# An antibody against an archaeal MoaD/ThiS family protein

A loop aspartate stands out on this target, an archaeal MoaD/ThiS family protein: the starting antibody Fv clasps its carboxylate between heavy-chain arginines. Nearby lie a serine, a stretch of isoleucines and the loops that face the light chain.

Target: MPATSESEIRVTGFVRCMKIEVRSGDETYYVDSDKPISVGSVLDNLGIAHSTVLAVIGDTIIPHTSIISDDVSIELVIVSSGG

Starting Fv: VH: EVKLHQSGAELVNPGASVKISCKAPGYDFILSRMEWVKQRPGHGLEWIGEINPRNGETNYNEKFKDKATFTADTSSNTAYMQLSSLTSDDSAVYYCAKIRLGYWGQGTTVTVSS VL: DIELTQSPSSMYASLGERVTITCKASQDIGEQLNWFQQKPGKSPKTLIYHADELLDGVPSRFSGSGSGQDYSLIISSLEFEDMGIYYCLQLYDEPLTFGGGTKLELK

Every structure here is computed, and every effect reflects a model's rating of the interface, not a measurement. Antibody residues are marked HC (heavy chain) or LC (light chain) and numbered sequentially along each chain; unmarked residues belong to the target. Each candidate is compared with the parent sequence, the best design up to that point.

## CDR-H1 and the loop around Ser69

The first candidate, HC L31Y/LC E53A, scores below the starting design, which remains the parent sequence. In that design, HC Leu31 and Ser69 share a backbone hydrogen bond, and LC Glu53 forms a salt bridge with Lys35. The candidate has no reliable pose, so ring bulk and lost charge are both only possible causes.

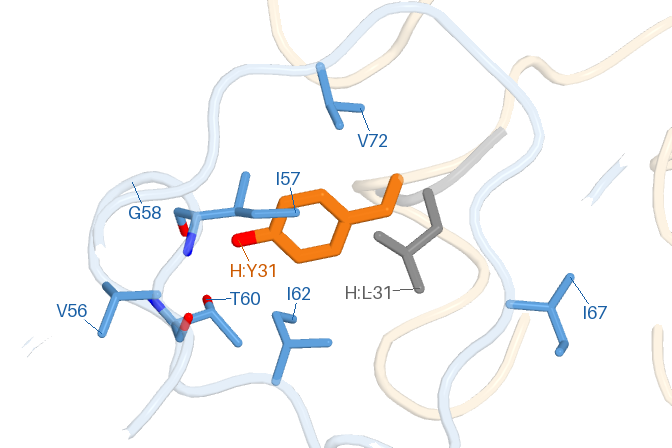
HC L31Y overlaid on the earlier pose near Ile57, Ile62 and Ile67, with the old side chain gray, the new one orange and target residues blue. Dashes in these pictures mark polar contacts in a single prediction; the text follows the consensus of the predictions, so the two can differ.

With HC L31I/R100S, predicted affinity rises, and both edits are kept. HC Ile31 trades the backbone bond for packing against Ile57 and Ile62, while HC Ser100 hydrogen-bonds to Ser69, which the arginine only grazed. Together these plausibly outweigh the packing lost between HC Tyr27 and Thr60 and between LC His50 and Asp34.

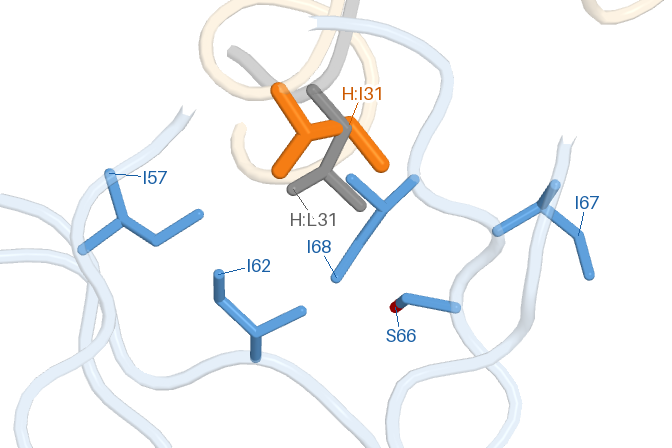
HC L31I beside Ile57, Ile62 and Ile68.

HC Y27K/LC Y92F/LC D93L is predicted to be harmless but brings no gain, and is dropped. HC Lys27 lies against Pro63 and LC Phe92 against Val15, as the tyrosines did, so neither contact seems to need a hydroxyl. LC position 93 stays peripheral, and LC Gln32 loses its bond to the Asp34 backbone.

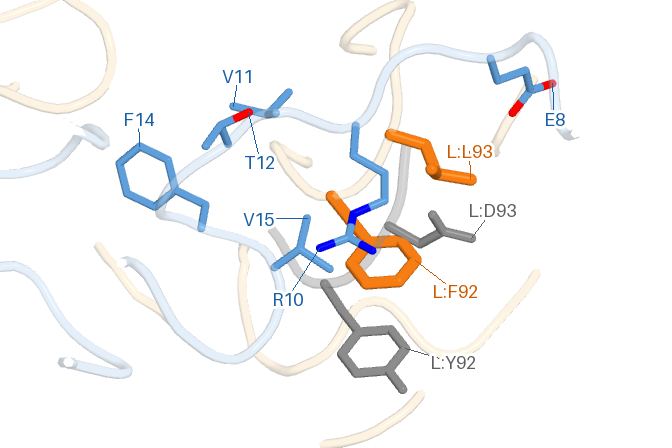
LC Y92F/D93L near Val11, Phe14 and Val15.

HC S32N is predicted to be helpful and joins the parent sequence. The serine only brushed Ser69 and Asp70. The longer asparagine, both donor and acceptor, hydrogen-bonds to the backbones of Ile67 and Ser69 and also bonds to and packs against Ser69 itself. That reach probably explains the gain, although HC Arg54 loses packing on Asp70 and LC Gln32 its Asp34 backbone bond.

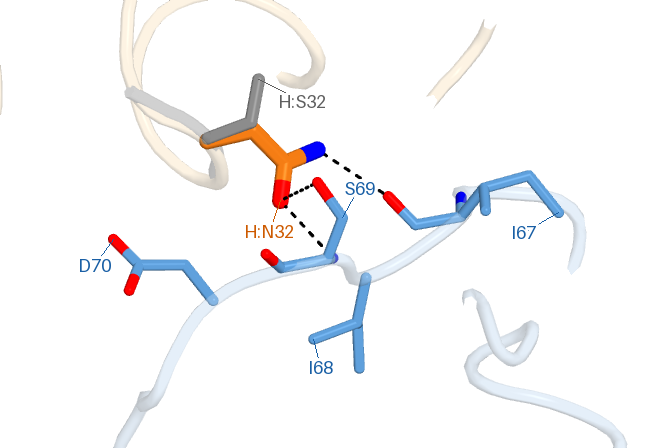
HC S32N beside Ile67, Ser69 and Asp70.

## The flanks at Arg16 and Asp70

LC E31K/Y92W/E94Q scores above the parent sequence and replaces it. LC Tyr92 only skimmed Gly13 through Val15, whereas the tryptophan rests on Arg16, a natural partner for a broad aromatic face. LC Gln32 and LC His50 recover their contacts with Asp34. LC Lys31 has no lasting contact and LC Gln94 merely grazes Thr12, but removing acids may also help against an acidic target, so the credit cannot be assigned.

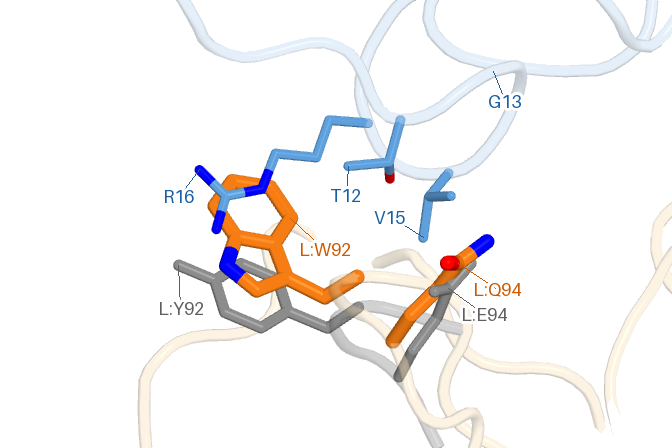
LC Y92W/E94Q near Thr12, Val15 and Arg16.

HC R54K is predicted to bind far more weakly and is discarded. Lysine keeps the packing on Val72 but loses the salt bridge to Asp70 and the hydrogen bond to the Asp71 backbone. Charge alone appears insufficient: arginine's wide guanidinium can serve a carboxylate and a carbonyl at once.

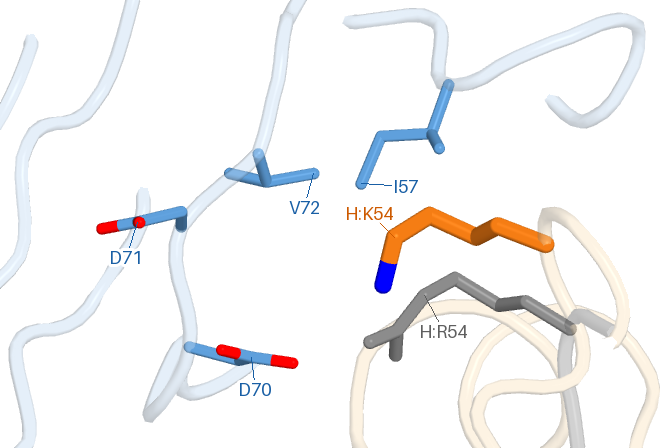
HC R54K beside Asp70, Asp71 and Val72.

## The isoleucine patch and CDR-H3

Predicted affinity falls with HC I31L/S100D, which is also discarded. HC position 31 shifts from Ile62 and Ile68 to Ile57 and Ile62. HC Asp100 rests against Ser69 without the serine's hydrogen bond or its contact with Phe14, and HC Asn32 stops packing on Ser69.

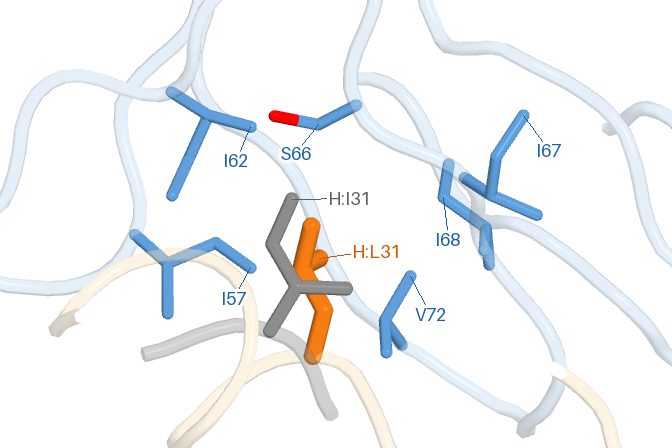
HC I31L among Ile57, Ile62 and Ile68.

HC I31L/S100R scores about level with the parent sequence, which stays. HC Leu31 packs only on Ile57, and HC Arg100 gives up the same contacts as the aspartate did. This candidate differs from the previous one only at HC position 100, suggesting that an acid there is unwelcome, perhaps because Asp70 is near. It also undoes an earlier gain without evident cost, so that gain seems to depend on context.

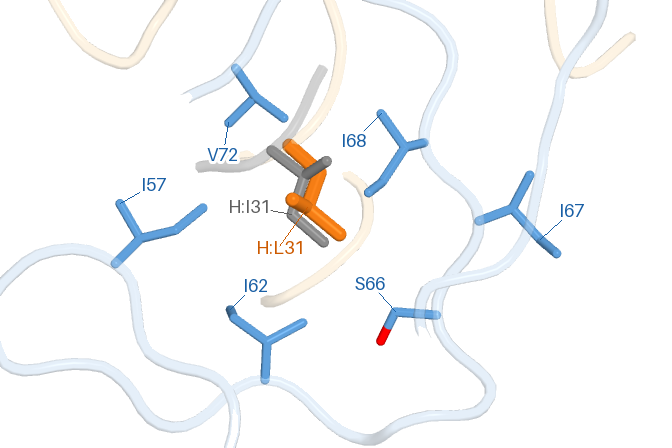
HC I31L near Ile57, Ile62 and Ile67.

HC I31V/HC L101F/LC Y49P leaves predicted affinity essentially unchanged and is not kept. HC Val31 preserves the packing on Ile62 and Ile68, but HC Phe101 leaves Ile67 and Ser69, and LC Pro49 leaves Pro36. The pose shifts, loosening the hold on Ser69. New salt bridges from HC Glu35 and HC Glu50 to Arg16, with HC Ile99 settling on Pro36, may compensate.

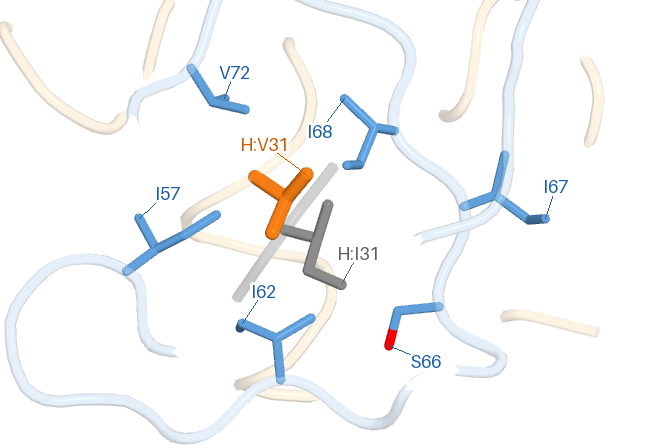
HC I31V beside Ile62 and Ile68.

HC N32D/HC L101G/LC D93Q is predicted to be harmful and is set aside. HC Asp32 loses the asparagine's hydrogen bonds, plausibly because a carboxylate cannot donate to backbone carbonyls. HC Gly101 has no side chain to cover Ile67, and HC Ile31 slips off Ile62. LC position 93 had little contact to lose, so the heavy-chain edits are the likelier causes.

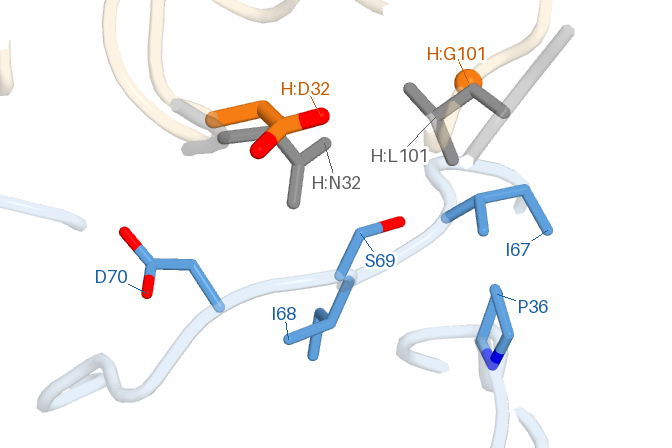
HC N32D/L101G near Ile67, Ser69 and Asp70.

## Around Phe14 and Thr60

LC L91V is less likely to bind, by the model, so leucine stays. Both side chains pack on Phe14. The shorter valine may fit less snugly, but the contacts do not show why.

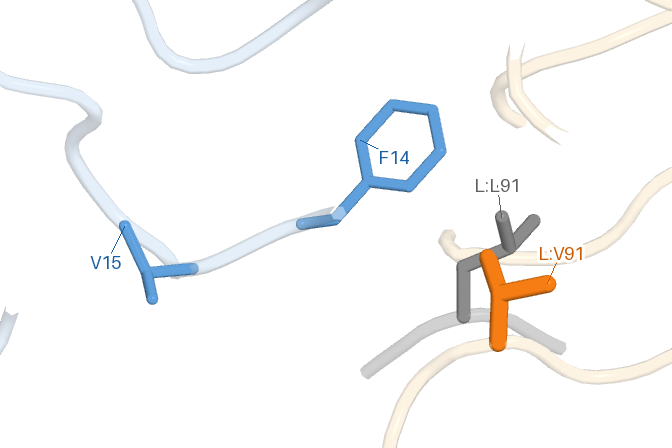
LC L91V beside Phe14 and Val15.

HC E35L scores below the parent sequence and is not retained. Neither side chain touches the target consistently, yet HC Ser100 loses its hydrogen bond to Ser69. The glutamate may support the neighboring loop indirectly.

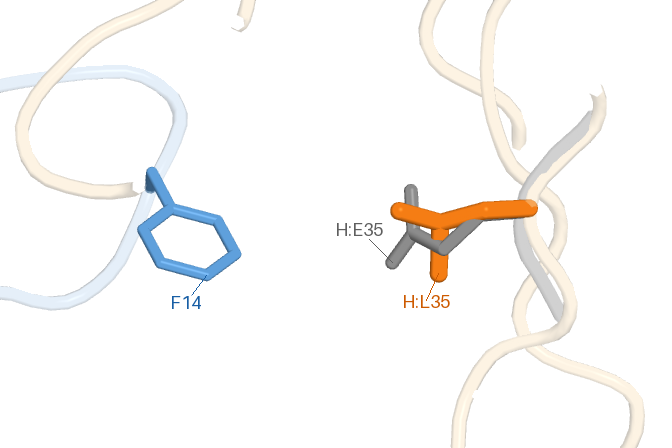
HC E35L near Phe14.

HC I30N/LC W92Y is predicted to bind more weakly and is dropped. HC Asn30 replaces packing on Thr60 with a hydrogen bond, and LC Tyr92 still meets Arg16, though with a smaller ring. HC Asn32 also loses packing on Ser69, and HC Arg54 on Val72. Reduced nonpolar contact is a reasonable explanation for either edit.

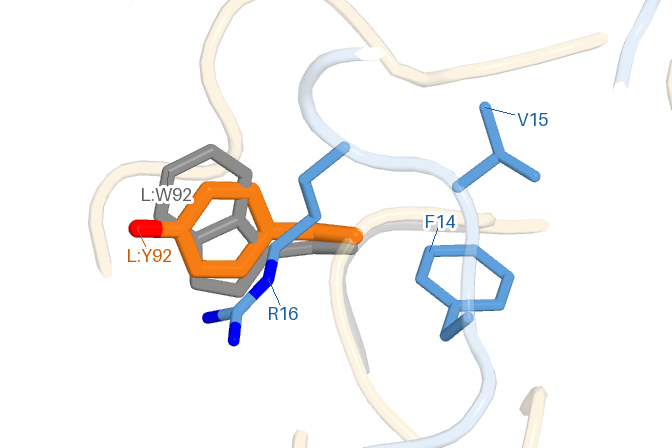
LC W92Y beside Phe14, Val15 and Arg16.

## Asp70, Asp34 and Pro36

With HC R33M/HC S100R/LC Y49H, predicted affinity falls steeply, and the parent sequence stands. HC Met33 still packs on Asp70 and adds a backbone hydrogen bond, but cannot form the salt bridge. HC Arg100 loses the Ser69 hydrogen bond and the Phe14 contact, while LC His49 stays on Pro36. Since HC Arg100 was tolerated earlier, the missing salt bridge is the leading suspect, though it is not isolated.

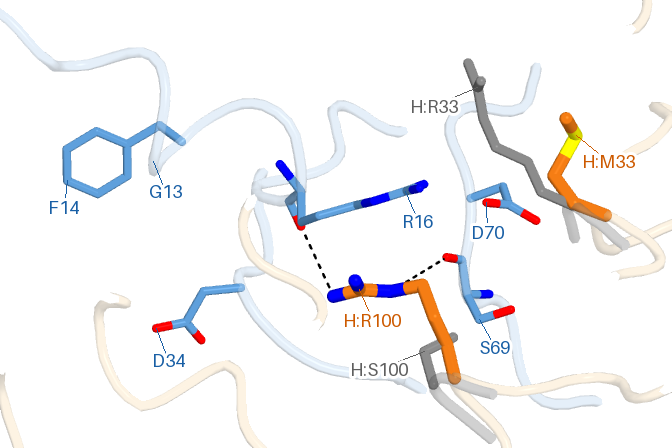
HC R33M/S100R near Phe14, Ser69 and Asp70.

HC N52E/LC Q32F/LC Y49F scores far below the parent sequence and is discarded. The model cannot place it with confidence, so any explanation is tentative. HC Glu52 brings an acid to a position that grazed Asp70, and LC Phe32 cannot make the glutamine's bonds to the Arg16 and Asp34 backbones. LC Phe49 keeps the ring that previously lay on Pro36.

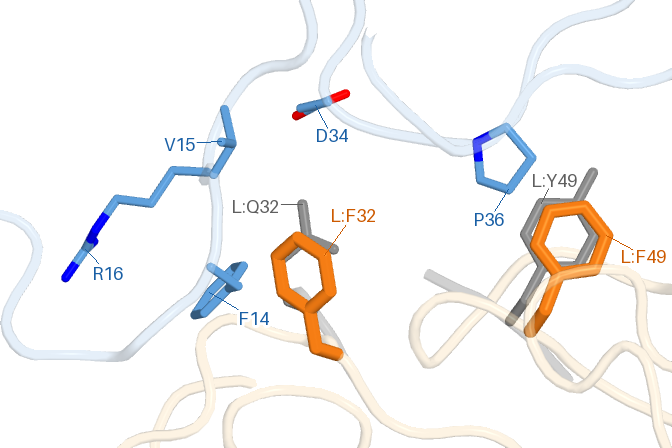
LC Q32F/Y49F near Arg16, Asp34 and Pro36.

HC L101I/G102L is predicted to bind more tightly and becomes the parent sequence. HC Ile101 gives up the leucine's contacts with Ile67 and Ser69, but HC Leu102 reaches Pro36, where glycine offered nothing. HC Ile99 now packs on both Pro36 and Ile67. The edits appear to rearrange CDR-H3 into a better hydrophobic cover for the proline.

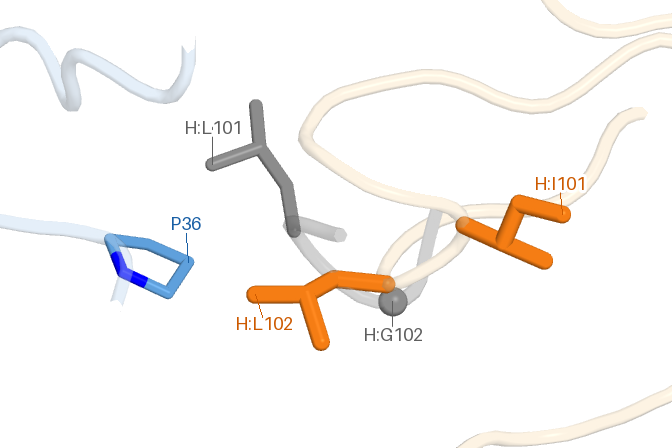
HC L101I/G102L near Pro36, with the old binder overlaid on the new pose.

HC I99L/LC Y49T is predicted to be very harmful and is not kept. HC Leu99 loses Pro36 and Ile67, and the small LC Thr49 no longer reaches Pro36. HC Leu102 comes off the proline too, and LC His50 loses packing and a hydrogen bond at Asp34. HC Ile101 picks up Ile67, apparently too little to compensate.

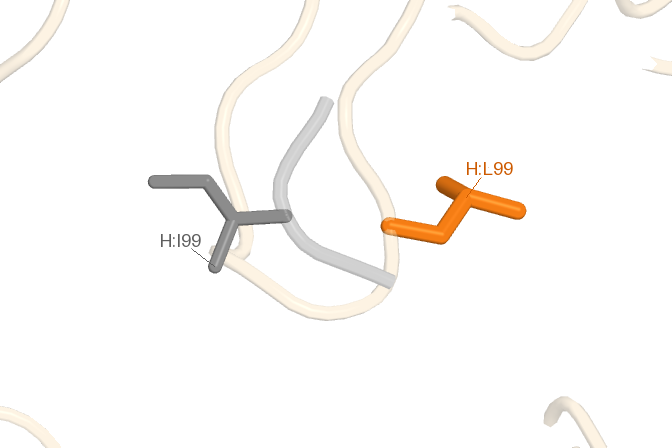
HC I99L, with the old binder overlaid on the new pose and no target residue close enough to draw.

HC I99M/LC Y49R is much less likely to bind, by the model, and is likewise dropped. HC Met99 makes no lasting contact, LC Arg49 only brushes Pro36 and Ile67, and the same losses recur at HC Leu102 and LC His50. The residues around Pro36 seem to work as a unit, although these paired edits cannot separate the isoleucine's part from the tyrosine's.

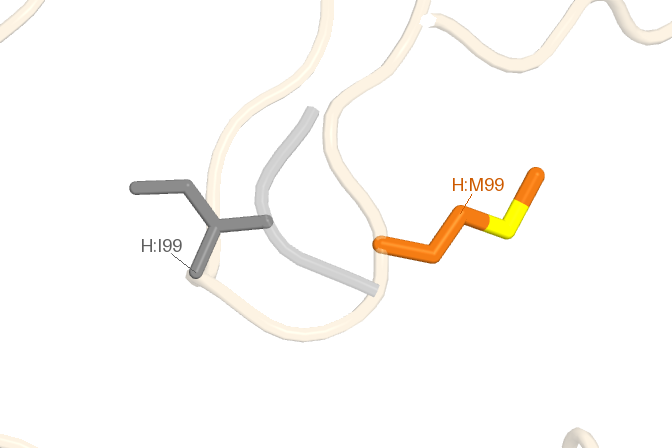
HC I99M, with the old binder overlaid on the new pose and no target residue within drawing range.

## The assembled interface

The best design carries HC L31I/S32N/R100S/L101I/G102L and LC E31K/Y92W/E94Q. It scores far above the starting Fv, and its interface is predicted with confidence.

Final Fv: VH: EVKLHQSGAELVNPGASVKISCKAPGYDFIINRMEWVKQRPGHGLEWIGEINPRNGETNYNEKFKDKATFTADTSSNTAYMQLSSLTSDDSAVYYCAKISILYWGQGTTVTVSS VL: DIELTQSPSSMYASLGERVTITCKASQDIGKQLNWFQQKPGKSPKTLIYHADELLDGVPSRFSGSGSGQDYSLIISSLEFEDMGIYYCLQLWDQPLTFGGGTKLELK

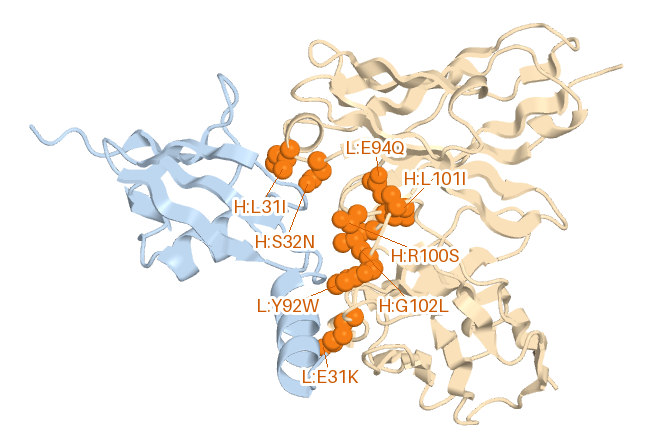
The final complex, with the target pale blue, the binder pale orange and side chains that differ from the start as orange spheres.

At Asp70, the predictions favor arginines: clearly at HC position 54 and probably at HC position 33. The Ile67 to Ser69 backbone suits a neutral hydrogen-bond donor, HC Asn32. Aliphatic side chains at HC positions 30 and 31 cover the patch around Ile57 and Ile62, and HC position 100 accepts serine or, in some settings, arginine.

Around Pro36, the predictions favor the cluster of HC Ile99, HC Leu102 and LC Tyr49. On the light-chain flank, the best design has LC Trp92 against Arg16, LC Gln32 bonding to backbone, and LC His50 and LC Glu53 pairing with Asp34 and Lys35. HC Glu35 and LC Leu91 are worth keeping, although the contacts do not fully explain why.

The predictions disfavor lysine at HC position 54 and candidates that add acids near Ser69 and Asp70, reduce the nonpolar cover, or pull the cluster away from Pro36.